# Mutating an antibody Fv against UPF0235 protein FPZ52_09515

Our target was the UPF0235 protein FPZ52_09515 from Paracoccaceae.

Target sequence: MPLGEGMADPSEIRVRVTPNARQARIVAEADGGFRVYVTVPPEGGKANAAVIQLLSRHLGVPKSRIMLLRGAKSRDKLFGVSD

Starting Fv, numbered sequentially along each chain: VH: EVQLVQSGAEVKKPGASVKVSCKASGYNITRHTLYWVRQAPGQGLEWIGEIDPYKGEPNFNEKFKSRATLTVDTSTSTAYLELSSLRSEDTAVYYCARLGYRAYWGQGTLVTVSS VL: DIQMTQSPSSLSASVGDRVTITCKASQNVANLLAWFQQKPGKAPKGLIYSANTLQSGVPSRFSGSGSGTDFTLTISSLQPEDFATYYCQQKLDYPLTFGQGTKVEIK

Predicted structure:
Amino acid sequence: MPLGEGMADPSEIRVRVTPNARQARIVAEADGGFRVYVTVPPEGGKANAAVIQLLSRHLGVPKSRIMLLRGAKSRDKLFGVSD
Amino acid sequence: EVQLVQSGAEVKKPGASVKVSCKASGYNITRHTLYWVRQAPGQGLEWIGEIDPYKGEPNFNEKFKSRATLTVDTSTSTAYLELSSLRSEDTAVYYCARLGYRAYWGQGTLVTVSS
Amino acid sequence: DIQMTQSPSSLSASVGDRVTITCKASQNVANLLAWFQQKPGKAPKGLIYSANTLQSGVPSRFSGSGSGTDFTLTISSLQPEDFATYYCQQKLDYPLTFGQGTKVEIK
């Protein structure tokens, strides 16, 4: 089950990123992580910014509280949600 | 349990202002974007704006930007919408909401603007 | 602005019917589309988020599909408590926008 009823909001979020996708998309995984598809290339931080926007909208969490913790140059990324 | 509890109904004259409160409980108000939506009688839903309650930064529907103010008092876990220069077409139910992978809506606040 | 157009604006159906409501966005909204149910005098209730994920406590007869610009809400077997107005909402870009609503009435 993705983030479901009765679970606390996550403080860390695992993301598998697919850059250069035809359409943007965010898909919750059963383990609580996400597969995120972005239309932008991976370079220059564009993919990271696009992922933050999609996470922000999906979770209802302001972008200002989402930060990349690990995986700046990897498709497997870890994001934090600050208090 | 997450709850959003709004202030009571208001009756206002054209040209006045109204301030609607939305008290959040069951979660840290700073962690989630808070949305404001209104619904005129017999009409659909209209987004007024939202606020990043961590930074206190709002984003508005341009239609309301000159007349609307969104604020959050984190010490009381309460958000506020203030709408000034009221007109009869501002008569609506005003909702606060937390919209994401879970949706929580306040009970709504009827604001009636009549001469 | 991203306009959200629902079809139909209203429909009449009987208990047990399969009901399909569509929502079309004027621009790509990814899968950042939510569906809400609203009964008269009540606040909206979340049904589906991110196009196809049911909110907790929502009956499995509700389902959502679509991505990009074309989205569908389906009620597989309409129940008496499902007579309501349904709204879609895109949350990709400002201003956030709702469809005009689809009223589902008893036939």

Every structure and effect here was predicted, and none came from a binding measurement.

## Light A30L + K91Y

For the first candidate, carrying light A30L + K91Y, predicted association was strongly disfavored relative to the parent sequence. In CDR-L1, leucine rested against target A24, just as alanine had. In CDR-L3, tyrosine kept the lysine's packing and backbone hydrogen bond with target R57, but lost the bond to that residue's backbone. Light L32 also lost touch with target H58. Added bulk may have disturbed this patch, though we could not tell which mutation mattered. Neither was kept.

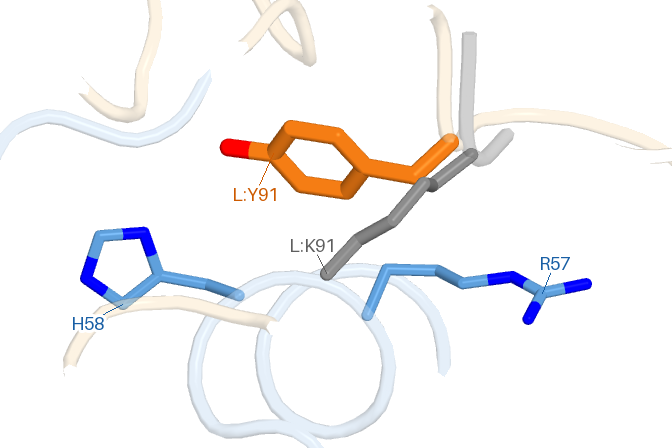
Light K91Y beside target R57 and H58, with the old side chain gray, the new one orange and target residues blue. In every panel, a dashed line is a polar contact in that particular model; the text goes by what most predictions agree on, which may be fewer bonds.

## Heavy G100Y + light N31Q

When heavy G100Y + light N31Q were introduced, the modelled complex was much weaker. It had no reliable pose, so we can reason only from the old contacts. Heavy G100, in CDR-H3, had skimmed target residues R57 to G60, perhaps leaving no room for a ring. Light N31 had packed against target R25 and I26 and hydrogen-bonded to the I26 backbone, a fit that a longer amide might spoil. We dropped both.

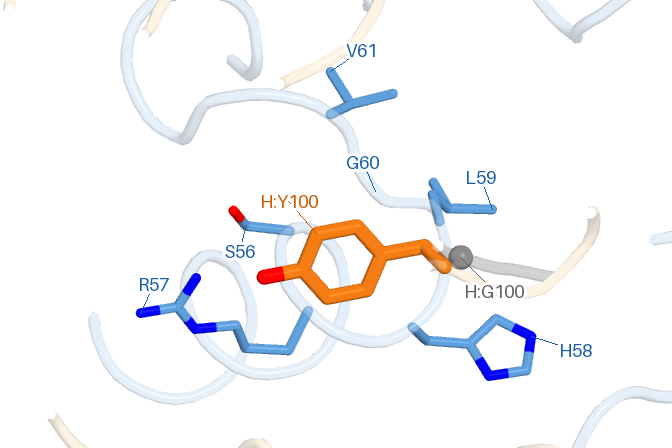
Heavy G100Y laid onto the parent's pose, with target S56 through V61.

## Heavy D52M + light Y94Q

Due to heavy D52M + light Y94Q, the predicted interaction was severely undermined. Again, the Fv could not be placed with confidence. Heavy D52, in CDR-H2, had lain against target P62 and hydrogen-bonded to S64, a polar role that methionine fills poorly. Light Y94 had offered target R57 both packing and a hydrogen bond. Either loss could have mattered, and the parent sequence stood.

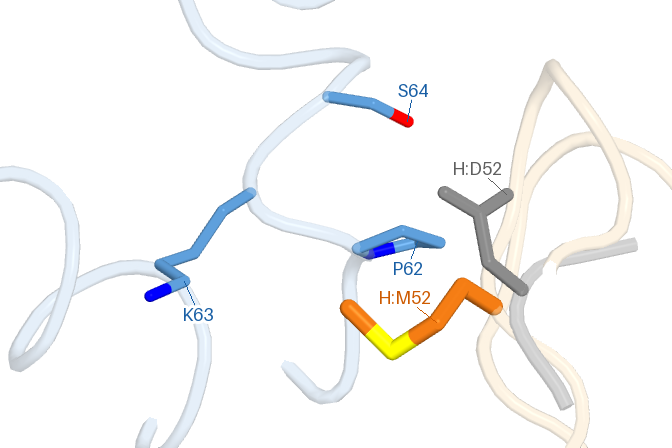
Heavy D52M laid onto the parent's pose, with target P62, K63 and S64.

## Heavy Y54E + Y101P

With heavy Y54E + Y101P, computed association was favored over the parent sequence. Yet look at what was given up. Heavy Y54 had packed against target R65 and D83, which glutamate only grazed. Heavy Y101 had touched target L3 and L59 and hydrogen-bonded to D9 and the H58 backbone, whereas proline kept only the L59 contact. Proline might have stiffened CDR-H3 in a useful shape, but the contacts did not explain the gain. Both mutations entered the parent sequence.

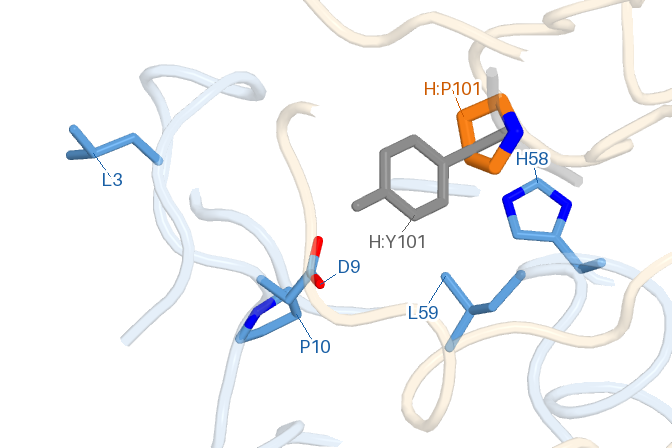
Heavy Y101P with target L3, D9, P10, H58 and L59.

## Heavy H32Y

When heavy H32Y was introduced, the predicted complex was tighter. This CDR-H1 histidine had hydrogen-bonded to target D9. Tyrosine preserved that bond and added packing against target V61, while neighboring heavy R31 reached target V81 and the P10 backbone. The larger ring probably suited a spot with both an acid and a hydrophobic surface to serve. We carried it forward.

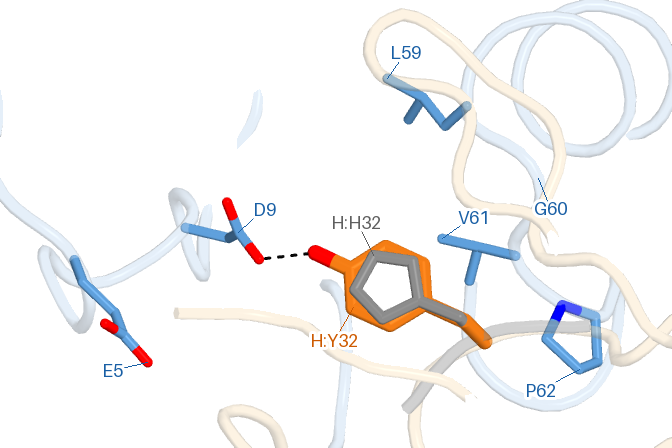
Heavy H32Y with target E5, D9 and L59 through P62.

## Heavy K55E

Heavy K55E left the modelled interaction essentially undisturbed. This CDR-H2 lysine had leaned on target S64, and glutamate merely brushed S64 and R65. No salt bridge formed, which suggested that charge mattered little here. The lysine stayed.

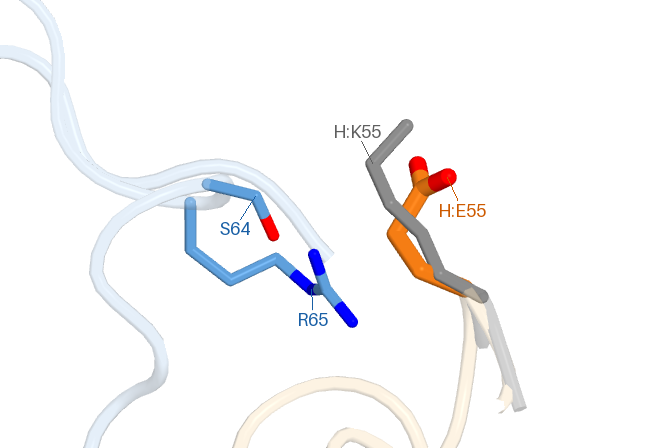
Heavy K55E beside target S64 and R65.

## Heavy Y32K

For the candidate carrying heavy Y32K, predicted association was disfavored relative to the parent sequence. Lysine replaced the hydrogen bond to target D9 with a salt bridge, bonded to the L59 backbone and still touched V61. That sounds attractive, but a flexible, charged chain is costly to order and strip of water, and it may have filled the space less well than a ring. We retained tyrosine.

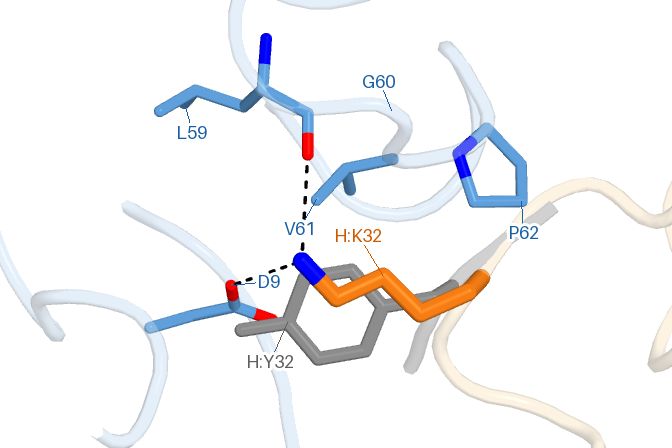
Heavy Y32K with target D9 and L59 through P62.

## Heavy Y32R

When heavy Y32R was introduced, the computed complex was far weaker. Arginine likewise traded the hydrogen bond for a salt bridge to target D9 and touched V61. Heavy R31 now paired with D9 too, while light N31 and L32 lost packing against target I26 and R57, respectively. Both cations had thus fared worse than tyrosine, suggesting that a neutral ring mattered more than charge pairing. Tyrosine stayed.

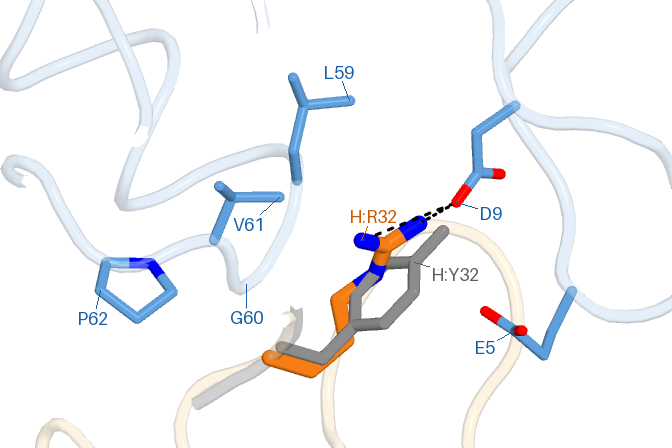
Heavy Y32R with target E5, D9 and L59 through P62.

## Light A30L + L96Q

Due to light A30L + L96Q, the modelled interaction was greatly undermined. Leucine at light 30 again touched only target A24. Light L96, in CDR-L3, had made no persistent target contact, and glutamine scarcely reached target R57. Meanwhile, light K91 lost its hydrogen bonds to R57, and light N31 its packing against target I26. Either mutation could have displaced these loops, and both were discarded.

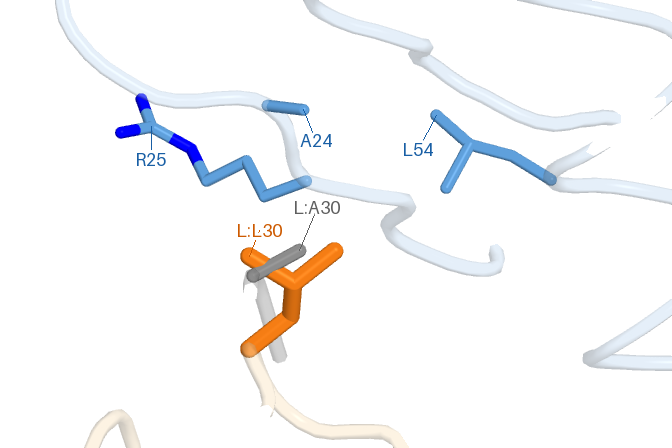
Light A30L with target A24, R25 and L54.

## Light A30L + K91Y on the updated parent

With light A30L + K91Y on the updated parent sequence, predicted association was again strongly disfavored. Leucine stayed against target A24, while tyrosine packed against target R57 without the lysine's hydrogen bonds. Light N31 and L32 lost packing as well. Every candidate containing light A30L had fared badly, which made it a suspect, but it was never tested alone. We kept neither mutation.

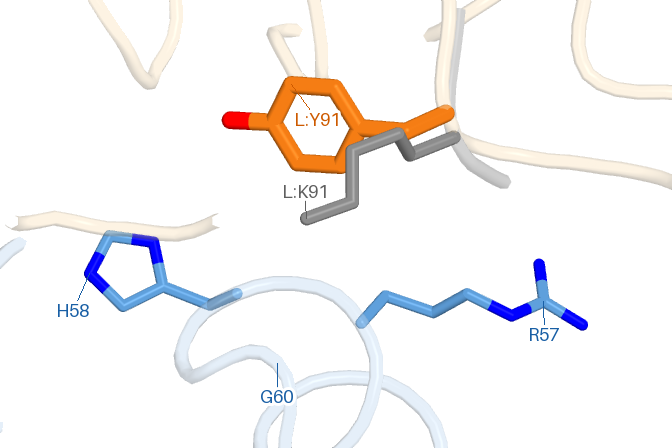
Light K91Y with target R57, H58 and G60.

## Light Y94Q

When light Y94Q was introduced alone, the predicted complex was about as tight as before. The tyrosine's packing and hydrogen bond with target R57 dwindled to a glancing touch. New contacts, from light K91 to target H58 and heavy N28 to target D83, may have compensated. This pointed toward heavy D52M as the trouble in the earlier pair, although the parent sequence had since changed. Light Y94 remained.

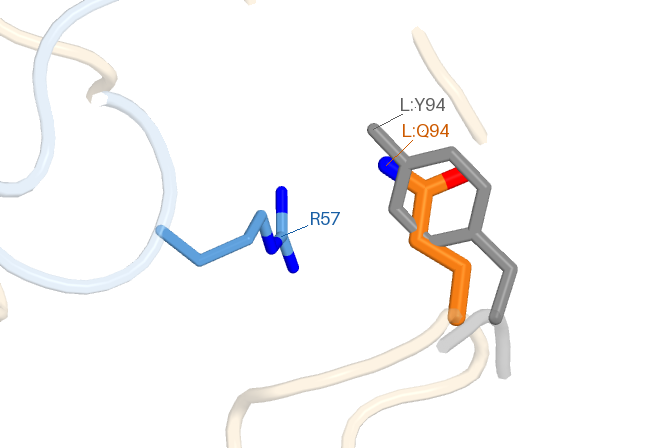
Light Y94Q beside target R57.

## Heavy R102E

Heavy R102E left the computed interaction largely undisturbed. In the starting Fv, this CDR-H3 arginine had bonded to the backbone of target G4 and M7. By now it had no lasting target contact, and glutamate made none either, which probably explained the indifference to charge. We kept arginine.

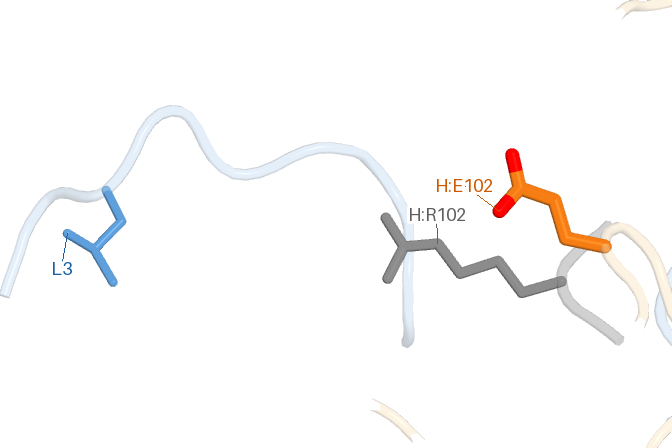
Heavy R102E with target L3.

## Heavy E54Y + light T53N

For the candidate carrying heavy E54Y + light T53N, modelled association was favored over the parent sequence. Heavy E54 had by then settled into a salt bridge with target R65. Restoring tyrosine exchanged that for packing across target S64, R65 and D83, plus a hydrogen bond to S82. Heavy R31 also took over from heavy T30 in bonding to R65. In CDR-L2, light T53 had lacked a stable contact, and asparagine only grazed target H58. The broad aromatic contact seemed the likelier contributor, but the pair was not separated. Both were carried forward.

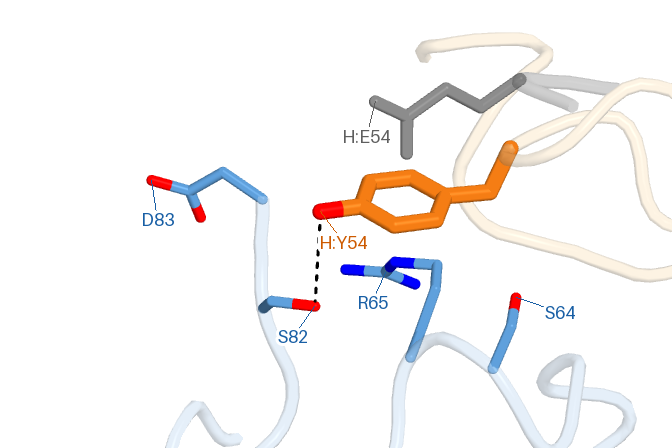
Heavy E54Y with target S64, R65, S82 and D83.

## Heavy Y54Q + light L32Q

When heavy Y54Q + light L32Q were introduced, the predicted complex was much weaker. Glutamine at heavy 54 gave up the ring's packing and its bond to target S82, only skimming R65 and D83. Light L32 had packed against target L54 and R57, and its replacement held only L54. Losing nonpolar surface on both chains plausibly accounted for the drop, in unknown shares. Neither was adopted.

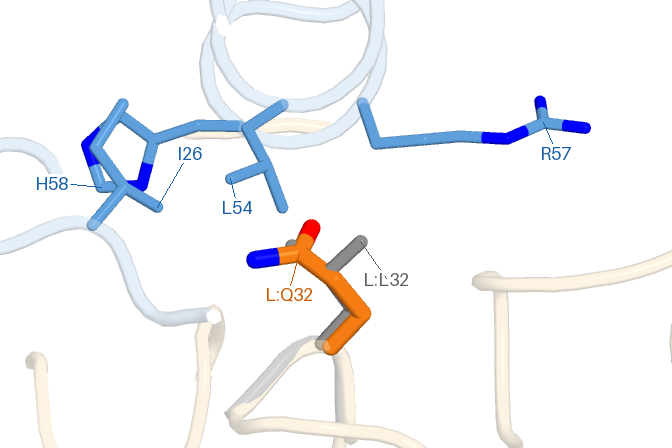
Light L32Q with target I26, L54, R57 and H58.

## Heavy K55E + L99M

With heavy K55E + L99M, the computed interaction was essentially undisturbed. Glutamate rested on target S64 as lysine had, and methionine in CDR-H3 brushed target L59 and G60 as leucine had. Heavy Y32 lost some packing against target D9, apparently at little cost. The parent sequence stood.

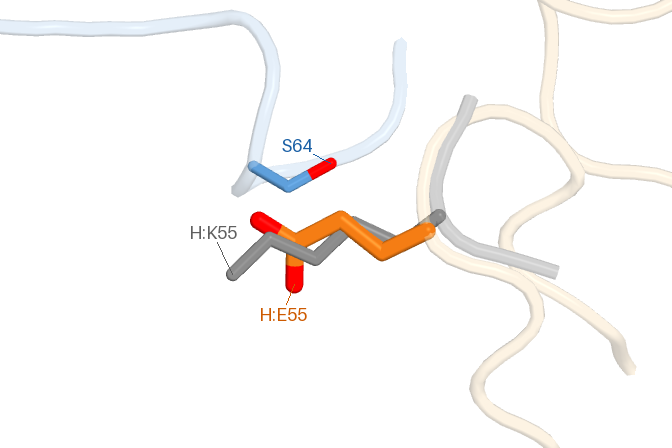
Heavy K55E beside target S64.

## Light S50G + K91Q

For the candidate carrying light S50G + K91Q, predicted association was on par with the parent sequence. Glycine lost the serine's hydrogen bond to target H58, while light L32 gained packing there. Glutamine kept the backbone hydrogen bond from light 91 to target R57, suggesting that this position did not need a positive charge. Around R57, heavy Y35 and light L96 lost contacts and light L92 gained one. The exchanges may have balanced, and neither mutation was kept.

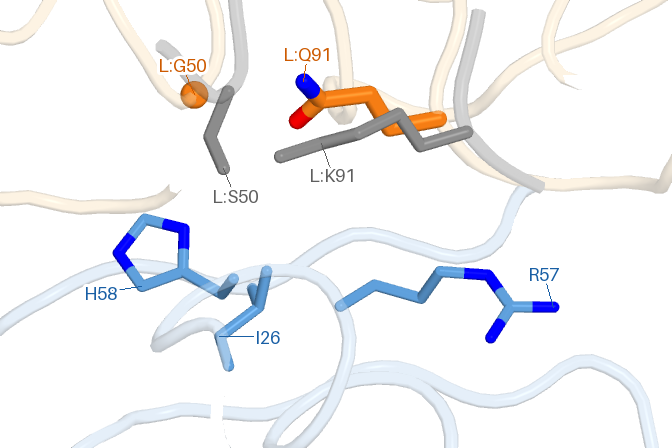
Light S50G + K91Q with target I26, R57 and H58.

## What this target wants from a binder

The best design combined heavy H32Y + Y101P with light T53N, heavy 54 having returned to tyrosine. Its predicted binding was far better than the starting Fv's, with a confidently modelled interface.

Final Fv: VH: EVQLVQSGAEVKKPGASVKVSCKASGYNITRYTLYWVRQAPGQGLEWIGEIDPYKGEPNFNEKFKSRATLTVDTSTSTAYLELSSLRSEDTAVYYCARLGPRAYWGQGTLVTVSS VL: DIQMTQSPSSLSASVGDRVTITCKASQNVANLLAWFQQKPGKAPKGLIYSANNLQSGVPSRFSGSGSGTDFTLTISSLQPEDFATYYCQQKLDYPLTFGQGTKVEIK

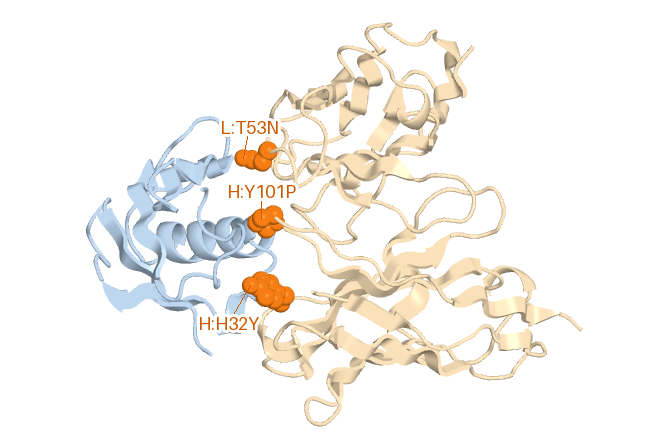
The final complex, with the target pale blue, the Fv pale orange and side chains differing from the start as orange spheres.

So what did the predictions favor? The clearest preference was tyrosine at heavy 32, serving target D9 and V61. With less certainty, they favored tyrosine at heavy 54 across target R65 and its neighbors, and proline at heavy 101 against target L59.

Helical target R57 was a hub, held by an acid at heavy E50, a hydroxyl at heavy Y35, the light K91 backbone and leucines at light 32 and 96. Heavy R31 paired with target D83, and heavy T33 bonded backbone to backbone with target G60. Paired mutations tentatively supported keeping light A30 and heavy G100 small, and keeping short polar side chains at light N31 and heavy D52, facing target I26 and S64, respectively.

The predictions argued against cations at heavy 32 and, only in combinations, against leucine at light 30, tyrosine at light 91 and glutamine at light 32 or 96. Charge reversals at heavy 55 and 102 bought nothing. Overall, they favored close fit and well-placed hydrogen bonds over extra salt bridges.